User: How does this 89-residue minibinder sit on its target, the hydrogenase maturation factor HypA from Desulfovibrionales?

Target sequence: MHELSIAESLIKIIGEEMAKHGLTKLHSFKIVYGQISAIVPEALETCFEMLTMNTPFAGAKMETQVMPMVVRCRQCGHEFSPSLEERVIMPCPKCTTELGHEIISGRELYIDNIEAE

Starting design: QRKRGNKFALRKPSQLFVMLLKYLDELLEVYGDDEEFEELLREYIEYFRELFAERGLSFDDFFSEEDIEEAFEEAREYIESLVELEERQ

Predicted structure:
Amino acid sequence: MHELSIAESLIKIIGEEMAKHGLTKLHSFKIVYGQISAIVPEALETCFEMLTMNTPFAGAKMETQVMPMVVRCRQCGHEFSPSLEERVIMPCPKCTTELGHEIISGRELYIDNIEAE
Amino acid sequence: QRKRGNKFALRKPSQLFVMLLKYLDELLEVYGDDEEFEELLREYIEYFRELFAERGLSFDDFFSEEDIEEAFEEAREYIESLVELEERQ
């Protein structure tokens, strides 16, 4: 399951960061993920809870924040945020070019904040 | 002590996968049949080729066969996760 692999990576990264700072008890963490990152937040939370049962991470709260899609026009370089309906045909508001634009953000996943002691 | 975490690299969804997600509802209807699912994905790729051609572009200048295969794998994994979530509820 895709979310299981992501949850395993989260646990590894959080644990490594906590170890660097001598922290042992995880309270919460914030995940920032893109609007088009293909993350199923509920499945990710379930996987995290399953993998952390009976560990020092148990009971930690996962907070989430969604970031919008931003693209750069292939023709003129203008950066804009198309709607989700415009995922295939994306008219540039500056030059009207519709296809081939580069998605420059909205596909990321990162940890923004960890609260631990 | 509270600390901000570092970004970690998740494998980013490919652009072609993002385009395919516009048709998620249709893909969900055929997910349980691997042959029908792949056939539908291929039909959307051909539709994208037509969209590019109508605008004087070649789809193959933007996306390779490897990009298509990657996007299909991404679509299967994503929809599998959605189906598993619904079955738990």
């Amino acid at each position: 399951m895709h979310e299981l692999s992501i949850a395993e990576s989260l646990i590894k990264i959080i644990g490594e960061e906590m170890a660097k700072h001598g922290l042992t008890k995880l309270h919460s963490f914030k995940i920032v993920y893109g609007q088009i990152s293909a993350i199923v937040p509920e499945a990710l939370e379930t996987c995290f809870e399953m993998l952390t049962m009976n560990t020092p991470f148990a009971g930690a709260k996962m907070e989430t924040q969604v970031m919008p899609m931003v693209v750069r026009c292939r023709q003129c370089g203008h950066e804009f945020s198309p709607s989700l309906e415009e995922r295939v045909i994306m008219p540039c508001p500056k030059c009207t070019t519709e296809l081939g634009h580069e998605i420059i953000s909205g596909r990321e996943l990162y940890i923004d904040n960890i609260e631990a002691e | 002590q509270r600390k901000r975490g570092n970004k970690f690299a998740l494998r980013k969804p490919s652009q072609l996968f993002v385009m395919l997600l516009k048709y998620l509802d249709e893909l969900l209807e055929v997910y349980g049949d691997d042959e029908e699912f792949e056939e539908l994905l291929r039909e959307y790729i051909e539709y994208f080729r037509e969209l590019f051609a109508e605008r004087g572009l070649s789809f193959d200048d933007f996306f390779s066969e490897e990009d298509i295969e990657e996007a299909f794998e991404e679509a299967r994994e994503y929809i599998e996760s959605l189906v598993e979530l619904e079955e738990r509820q």

Expert: All the structures and binding effects described here are predicted by computation, and none is measured. The binder's strand lies along a target strand, with binder Phe8 against target Ile13 and Ile111, and binder Leu10 against target Ile6 and Leu109. Its N-terminal loop forms salt bridges with target Asp112 and Glu115. Its first two helices cover target loops around Ala38, Val88 and Leu99, while the third reaches target Glu3, Val40 and Glu42. This design is the initial reference, meaning the best so far, on which each variant is built.

User: What comes of changing phenylalanine 8, arginine 11, phenylalanine 52 and leucine 85 all to tyrosine?

Expert: The variant ranks higher and becomes the reference. On the binder's strand, Tyr8 keeps the old hydrophobic contacts and adds hydrogen bonds to target Glu17 and the Ile111 backbone. Binder Arg11 has no steady partner, whereas Tyr11 meets target His2, Ile6, Ala38 and Ile39 and pairs backbones with Leu109. In the binder's helices, Tyr52 stays on target Leu99, and Tyr85 adds target Ala43. Better strand pairing may explain the gain, but no mutation is isolated.

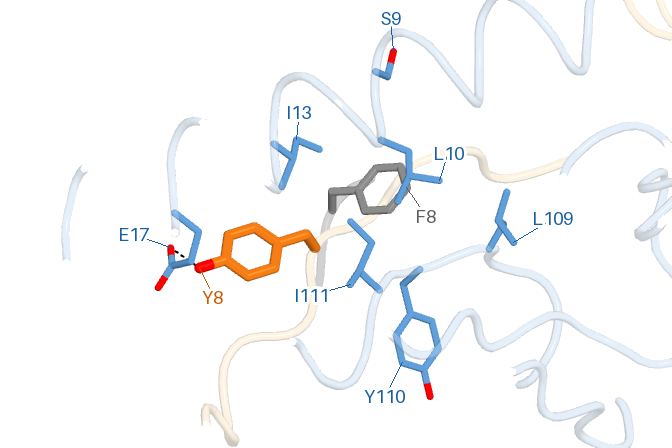
Phenylalanine 8 to tyrosine, with the old side chain gray, the new one orange, and target residues including Ile13, Glu17 and Ile111 blue. Dashes in these pictures mark polar contacts in a single prediction; the text counts only contacts that most of the models share.

User: What about leucine 10 to glutamine, phenylalanine 48 to leucine, tyrosine 52 to glutamine and glutamate 84 to leucine?

Expert: By the model, this is far less likely to bind. No reliable pose emerges, so only the old contacts offer clues. Binder Leu10 nestles among target Ile6, Leu10, Leu109 and Ile111, where a polar amide probably fits poorly. The rings of binder Phe48 and Tyr52, which cover target Val88 and Leu99, also go. Binder Glu84 only grazes target Met1.

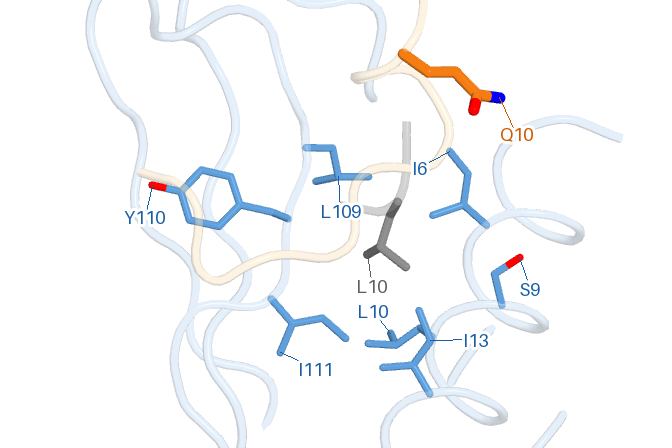
Leucine 10 to glutamine, overlaid on the reference pose beside target Ile6, Leu109 and Ile111.

User: And proline 13 to alanine with leucine 21 to glutamine?

Expert: Predicted affinity increases, and both mutations carry forward. Just past the strand, binder Ala13 touches target Ser37 and adds a backbone-to-backbone hydrogen bond with Arg107, plausibly using the NH that proline lacks. In the first helix, binder Gln21 trades leucine's contact with target Ala38 for hydrogen bonds to Arg87 and the Ile36 backbone. Either change could be responsible.

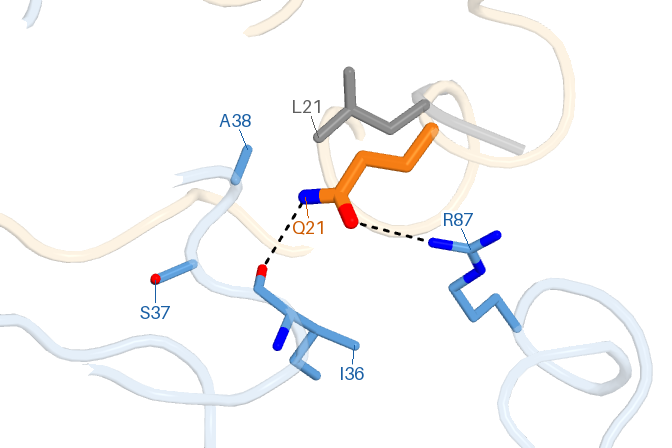
Leucine 21 to glutamine, near target Ile36, Ala38 and Arg87.

User: How do asparagine 6 to histidine and glutamine 15 to tryptophan fare?

Expert: They score below the reference. In the binder's loop, His6 loses asparagine's hydrogen bond to target Glu17. In its first helix, Trp15 lies across target His101, Glu102 and Ile103 but gives up glutamine's bond to the His101 backbone. The added surface apparently fails to offset what is lost.

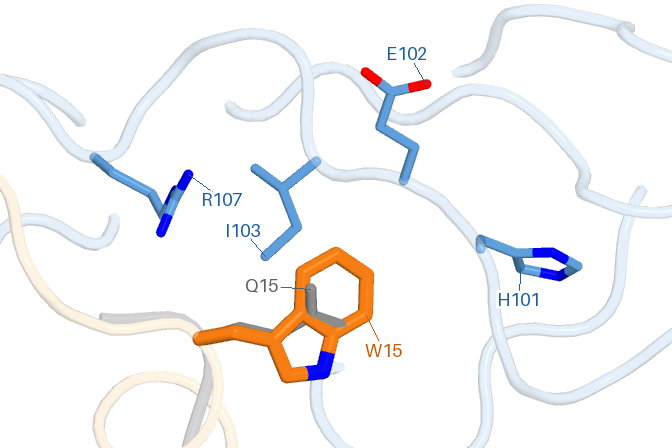
Glutamine 15 to tryptophan, beside target His101, Glu102 and Ile103.

User: What happens with tyrosine 11 to methionine and glutamine 21 to tyrosine?

Expert: That pair comes out behind in the prediction. Binder Met11 keeps its pairing with target Leu109 but moves from His2 and Ile6 toward Ala38 and Ile39. Binder Tyr21 rests on target Ile36 without glutamine's hydrogen bonds, and binder Leu10 loses part of its packing. Any of these could contribute.

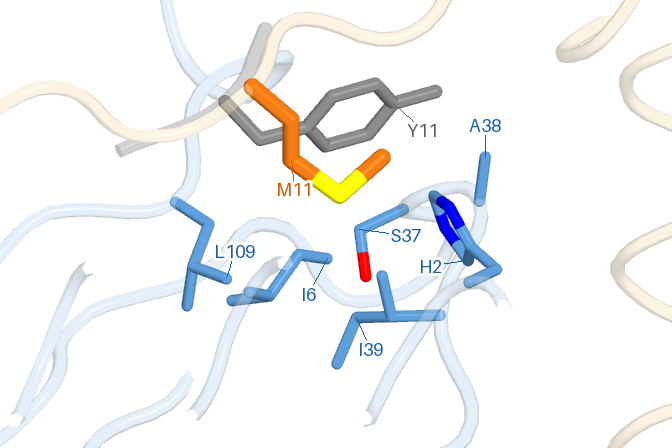
Tyrosine 11 to methionine, among target His2, Ile6, Ile39 and Leu109.

User: What about glutamine 1 to asparagine and glycine 5 to asparagine?

Expert: Predicted affinity decreases sharply. Both original loop residues only brush the target, and neither asparagine finds a steady partner. Yet the pose shifts, and binder Arg2 loses its backbone bond to target Ala116. Glycine may permit a bend the loop needs, though the direct contacts do not explain the drop.

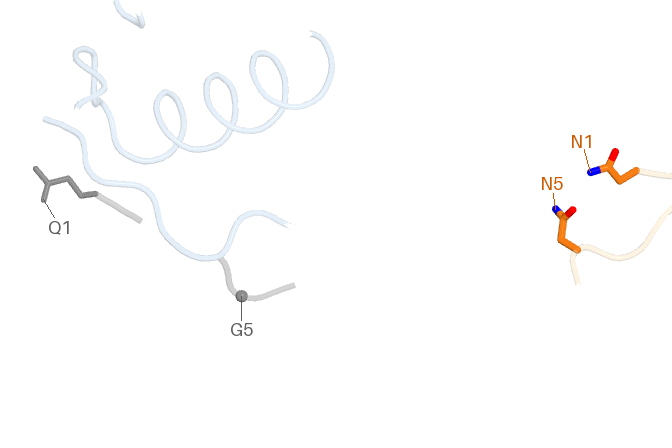
Glutamine 1 and glycine 5 to asparagine, with the old binder overlaid on the new pose and no target residue near enough to draw.

User: And alanine 9 to glycine with phenylalanine 48 to lysine?

Expert: This variant ranks far lower. Binder position 9 skims target Leu109 and Tyr110 either way, but its neighbours both lose target Ile6, perhaps because glycine loosens the strand. In the second helix, binder Lys48 replaces aromatic packing against target Val88 with a hydrogen bond to its backbone, possibly a poor exchange on a hydrophobic patch.

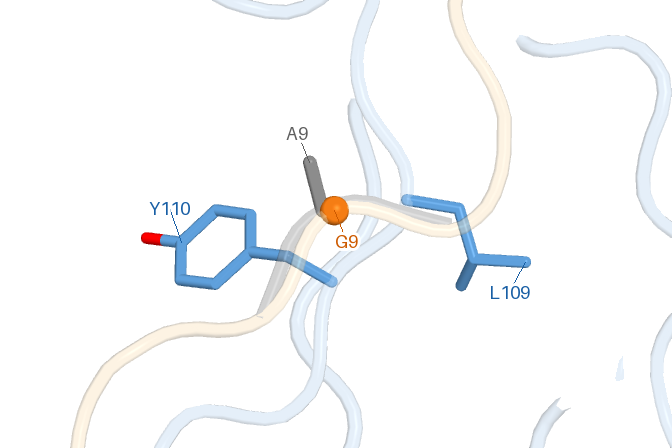
Alanine 9 to glycine, next to target Leu109 and Tyr110.

User: What follows from leucine 10 to methionine and valine 18 to tyrosine?

Expert: The design is less likely to bind, by the model. The pose changes, with binder Met10 leaving the hydrophobic pocket and the backbone bond to target Leu109 for a contact with Arg107. In the first helix, binder Tyr18 hydrogen-bonds to target Gln35 and reaches Met69 and Met90, but abandons Ile103 and Arg107. Either replacement might drive the shift.

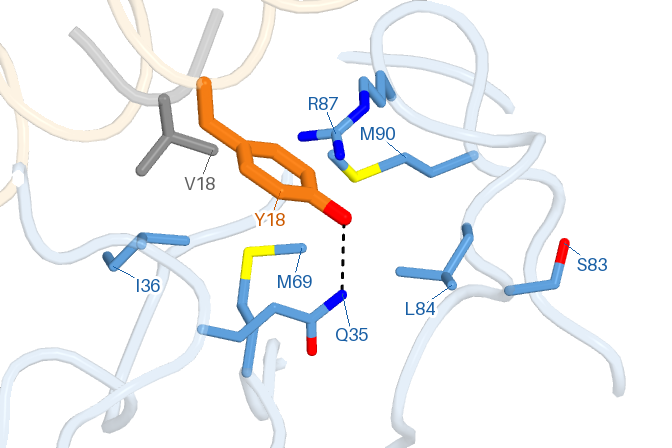
Valine 18 to tyrosine, among target Gln35, Ile36, Met69 and Met90.

User: How about serine 81 to alanine and tyrosine 85 to leucine?

Expert: The ranking is about the same, so the reference stays. In the third helix, binder Ala81 loses hydrogen bonds to target His2 and Glu3, while binder Leu85 keeps target Ala43 but drops Glu42. These contacts seem to contribute little.

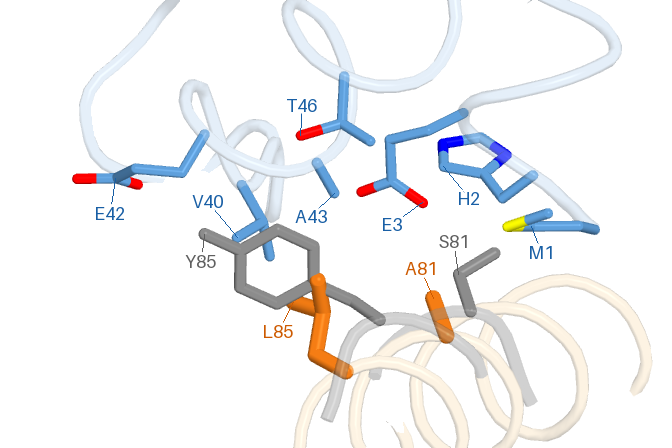
Serine 81 to alanine and tyrosine 85 to leucine, near target His2, Glu3, Glu42 and Ala43.

User: And serine 81 to aspartate with arginine 88 to glutamate?

Expert: Predicted affinity hardly moves, and neither is kept. Binder Asp81 still hydrogen-bonds to target His2 and Glu3 but brings its negative charge close to that glutamate, so the effects may cancel. Binder Glu88 gives up only a glancing contact with target Met1.

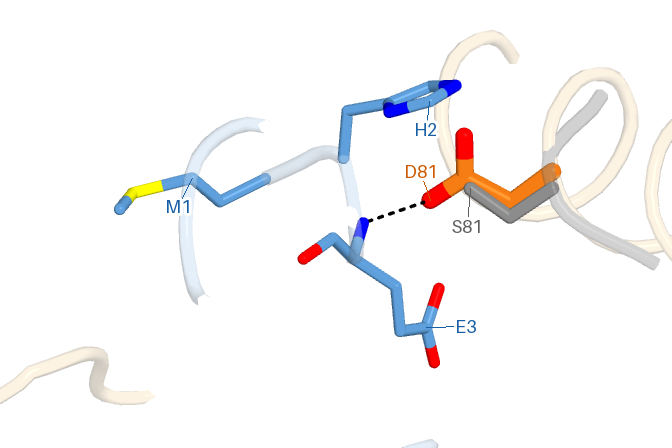
Serine 81 to aspartate, beside target Met1, His2 and Glu3.

User: What do arginine 2 to lysine and arginine 4 to leucine do?

Expert: They score roughly level with the reference, which stands. Both loop positions keep their backbone bonds, to target Ala116 and Ile114 respectively, and such bonds need no particular side chain. Binder Leu4 adds target Glu17, while the binder's strand loses target Ile6.

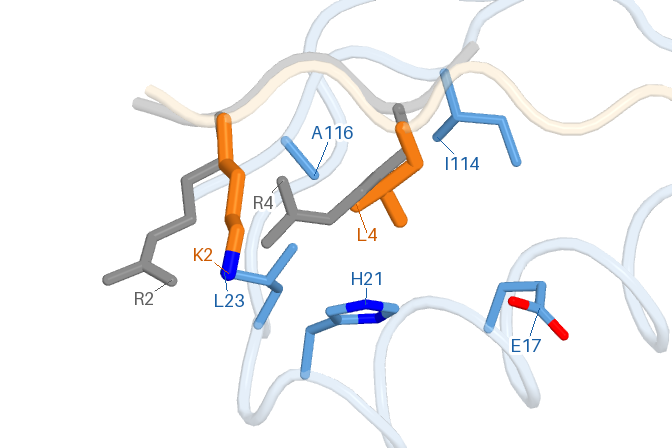
Arginine 2 to lysine and arginine 4 to leucine, near target Glu17, His21, Ile114 and Ala116.

User: What about lysine 12 to glutamate and glutamine 15 to proline?

Expert: This variant comes out ahead in the prediction and is the new reference. On the strand, binder Lys12 puts a positive charge beside target Arg107, and Glu12 turns that repulsion into a salt bridge. Binder Pro15 leaves target His101 and Ile103 to lean on Arg107, and proline often suits the start of a helix. The charge reversal is an appealing explanation, but it is not tested alone.

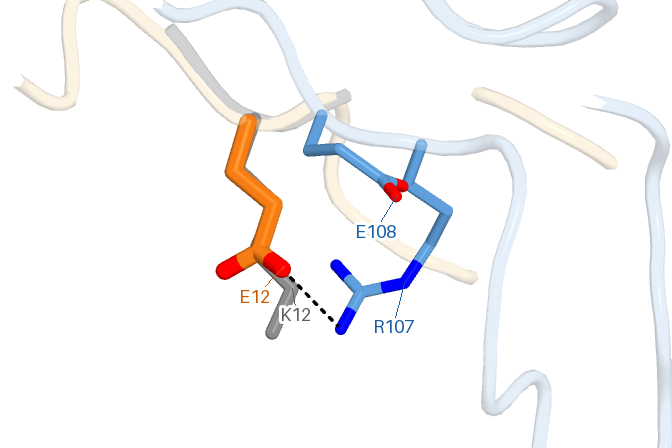
Lysine 12 to glutamate, beside target Arg107 and Glu108.

User: How do glutamine 1 to asparagine, arginine 2 to isoleucine, glutamine 21 to tyrosine and leucine 57 to phenylalanine fare together?

Expert: They rank much lower. Binder Asn1 remains peripheral, Ile2 loses the salt bridge to target Glu115, and the binder's loop residue Phe57 moves from target Arg74 to Leu99. Binder Tyr21 again forfeits the hydrogen bonds to target Ile36 and Arg87. That repeated loss suggests glutamine matters there, although other mutations accompany it both times.

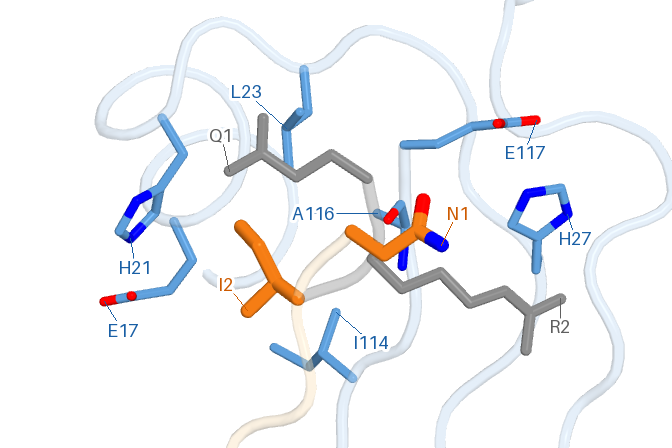
Glutamine 1 to asparagine and arginine 2 to isoleucine, near target His21, Leu23, His27 and Ala116.

User: And tyrosine 11 to threonine with arginine 55 to leucine?

Expert: Predicted affinity decreases greatly. Binder Thr11 retains both packing and backbone pairing with target Leu109, so the contacts reveal no cost there. In the second helix, binder Leu55 still touches target Leu99 but cannot make arginine's salt bridge to Glu98. The missing charge, the missing ring or both may be responsible.

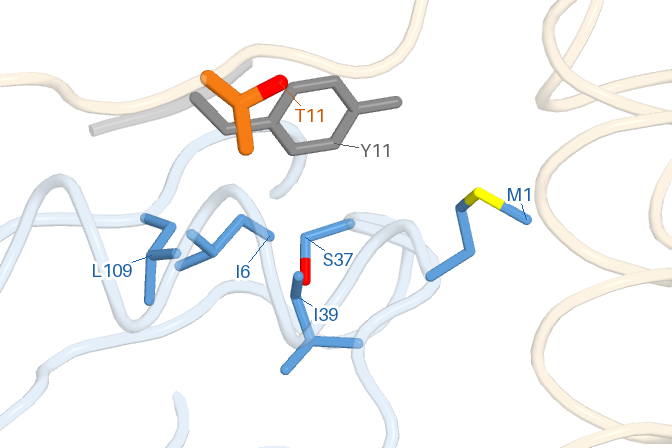
Tyrosine 11 to threonine, among target Ile6, Ile39 and Leu109.

User: What happens with arginine 2 to proline and lysine 3 to asparagine?

Expert: The prediction is essentially unchanged, as is the reference. Binder Pro2 loses target His27 and the Glu115 salt bridge, and binder Asn3 loses target His21, Leu23 and the Ala116 backbone bond. The tip of this loop appears to add little.

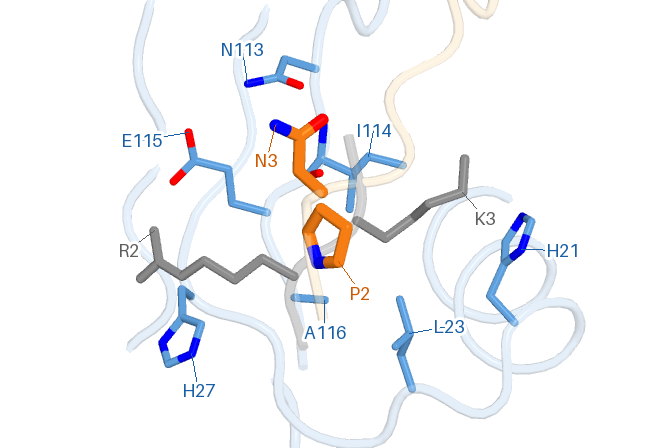
Arginine 2 to proline and lysine 3 to asparagine, near target His21, His27, Glu115 and Ala116.

User: What about leucine 10 to isoleucine, tyrosine 23 to methionine, glutamate 74 to leucine and glutamate 77 to valine?

Expert: The combination scores far below the reference. Binder Ile10 keeps its backbone bond and gains target Ile13 but loses Ile6, Ser9 and Tyr110, so its branching may fit less well. In the helices, binder Met23 grazes target Val88 as tyrosine does, while binder Leu74 and Val77 settle against target Ala38 and His2. The cost cannot be assigned to one mutation.

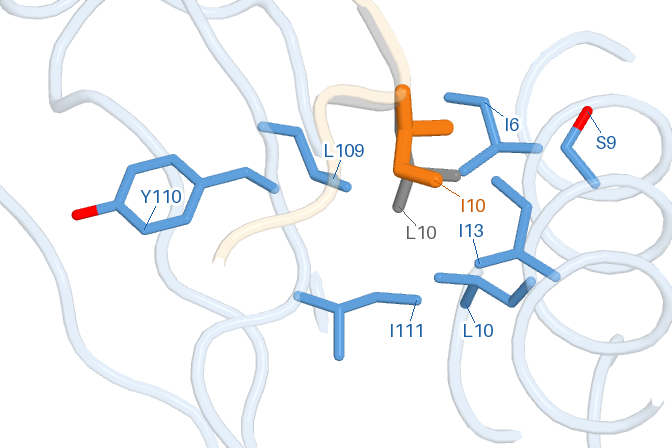
Leucine 10 to isoleucine, among target Ile6, Ile13, Leu109 and Ile111.

User: And lysine 3 to asparagine with glutamate 77 to aspartate?

Expert: This is about as likely to bind, by the model, and is not adopted. Binder Asn3 again sheds lysine's contacts, while binder Asp77 sits more closely against target His2 with no evident net benefit.

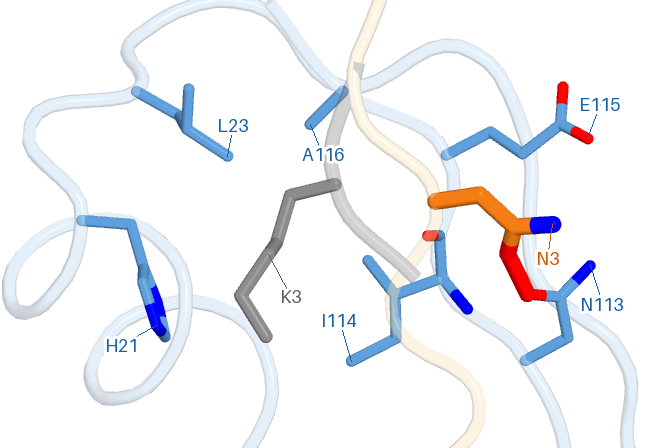
Lysine 3 to asparagine, near target His21, Leu23 and Ala116.

User: How does arginine 2 to proline do alongside glutamate 77 to aspartate?

Expert: It ranks about even, leaving the reference in place. Binder Pro2 exchanges the target Glu115 salt bridge for a backbone bond with Ala116 and contact with Glu117. Binder Asp77, like the glutamate, only skims target His2.

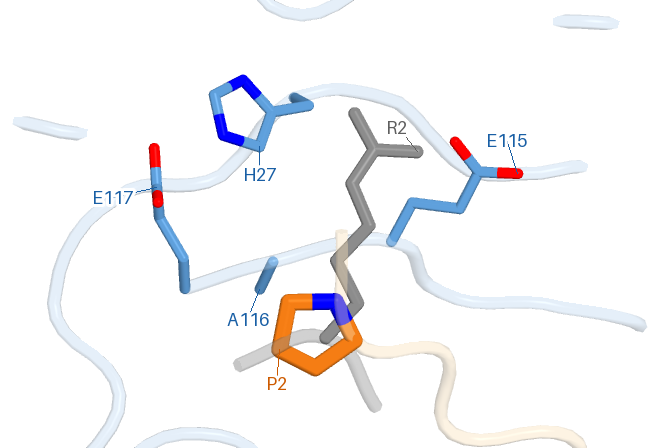
Arginine 2 to proline, beside target His27, Glu115, Ala116 and Glu117.

User: What about lysine 3 to asparagine and lysine 22 to alanine?

Expert: Predicted affinity holds roughly steady, and neither carries forward. Binder Asn3 loses its hold, and Arg4 loses its backbone bond to target Ile114. In the first helix, the short binder Ala22 scarcely reaches target Val88, where lysine rests. These contacts look dispensable.

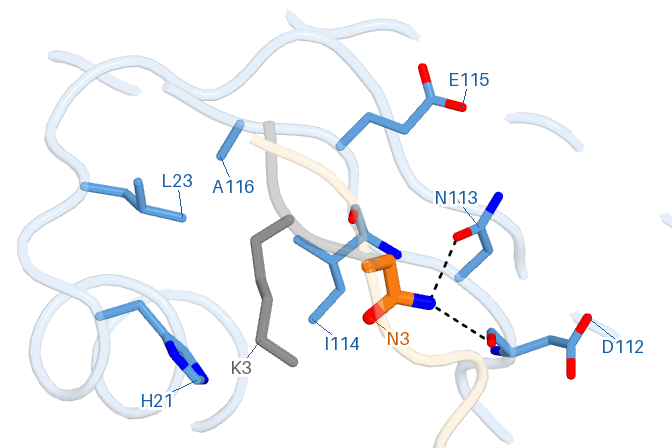
Lysine 3 to asparagine, near target His21, Asp112, Asn113 and Ile114.

User: Which design is best overall?

Expert: It combines tyrosines at binder positions 8, 11, 52 and 85 with Glu12, Ala13, Pro15 and Gln21. It ranks far higher than the start, and its interface is predicted with confidence.

Final design: QRKRGNKYALYEASPLFVMLQKYLDELLEVYGDDEEFEELLREYIEYFRELYAERGLSFDDFFSEEDIEEAFEEAREYIESLVEYEERQ

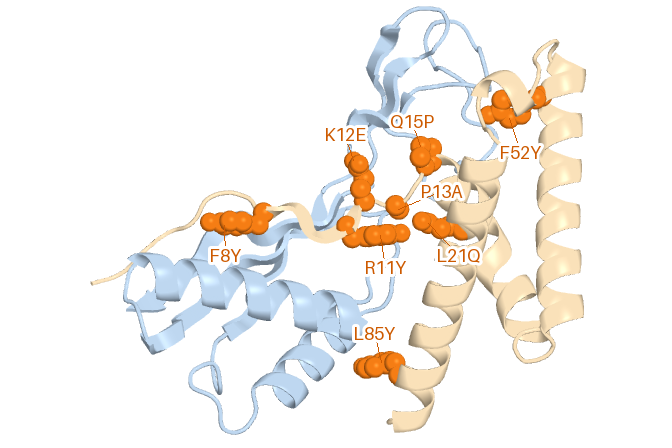
The whole final complex, with the target pale blue, the binder pale orange, and side chains that differ from the start as orange spheres.

User: What does this target want from a binder?

Expert: The predictions favor a strand paired with the target backbone from Arg107 to Ile111. Because mutations come in groups, individual preferences are inferences. On the binder, they point to leucine at 10 for the hydrophobic pocket, tyrosines at 8 and 11, an acid at 12 facing target Arg107, and a free backbone NH at 13. In the binder's helices, they favor glutamine at 21 for hydrogen bonding, an aromatic ring at 48 against target Val88, and arginine at 55 opposite target Glu98.

Binder positions 2, 3, 4, 22, 81 and 85 tolerate some change. The predictions argue against reshaping binder Leu10, replacing Gly5, putting glycine in the strand, or trading hydrogen bonds for bulky rings at 15 and 21.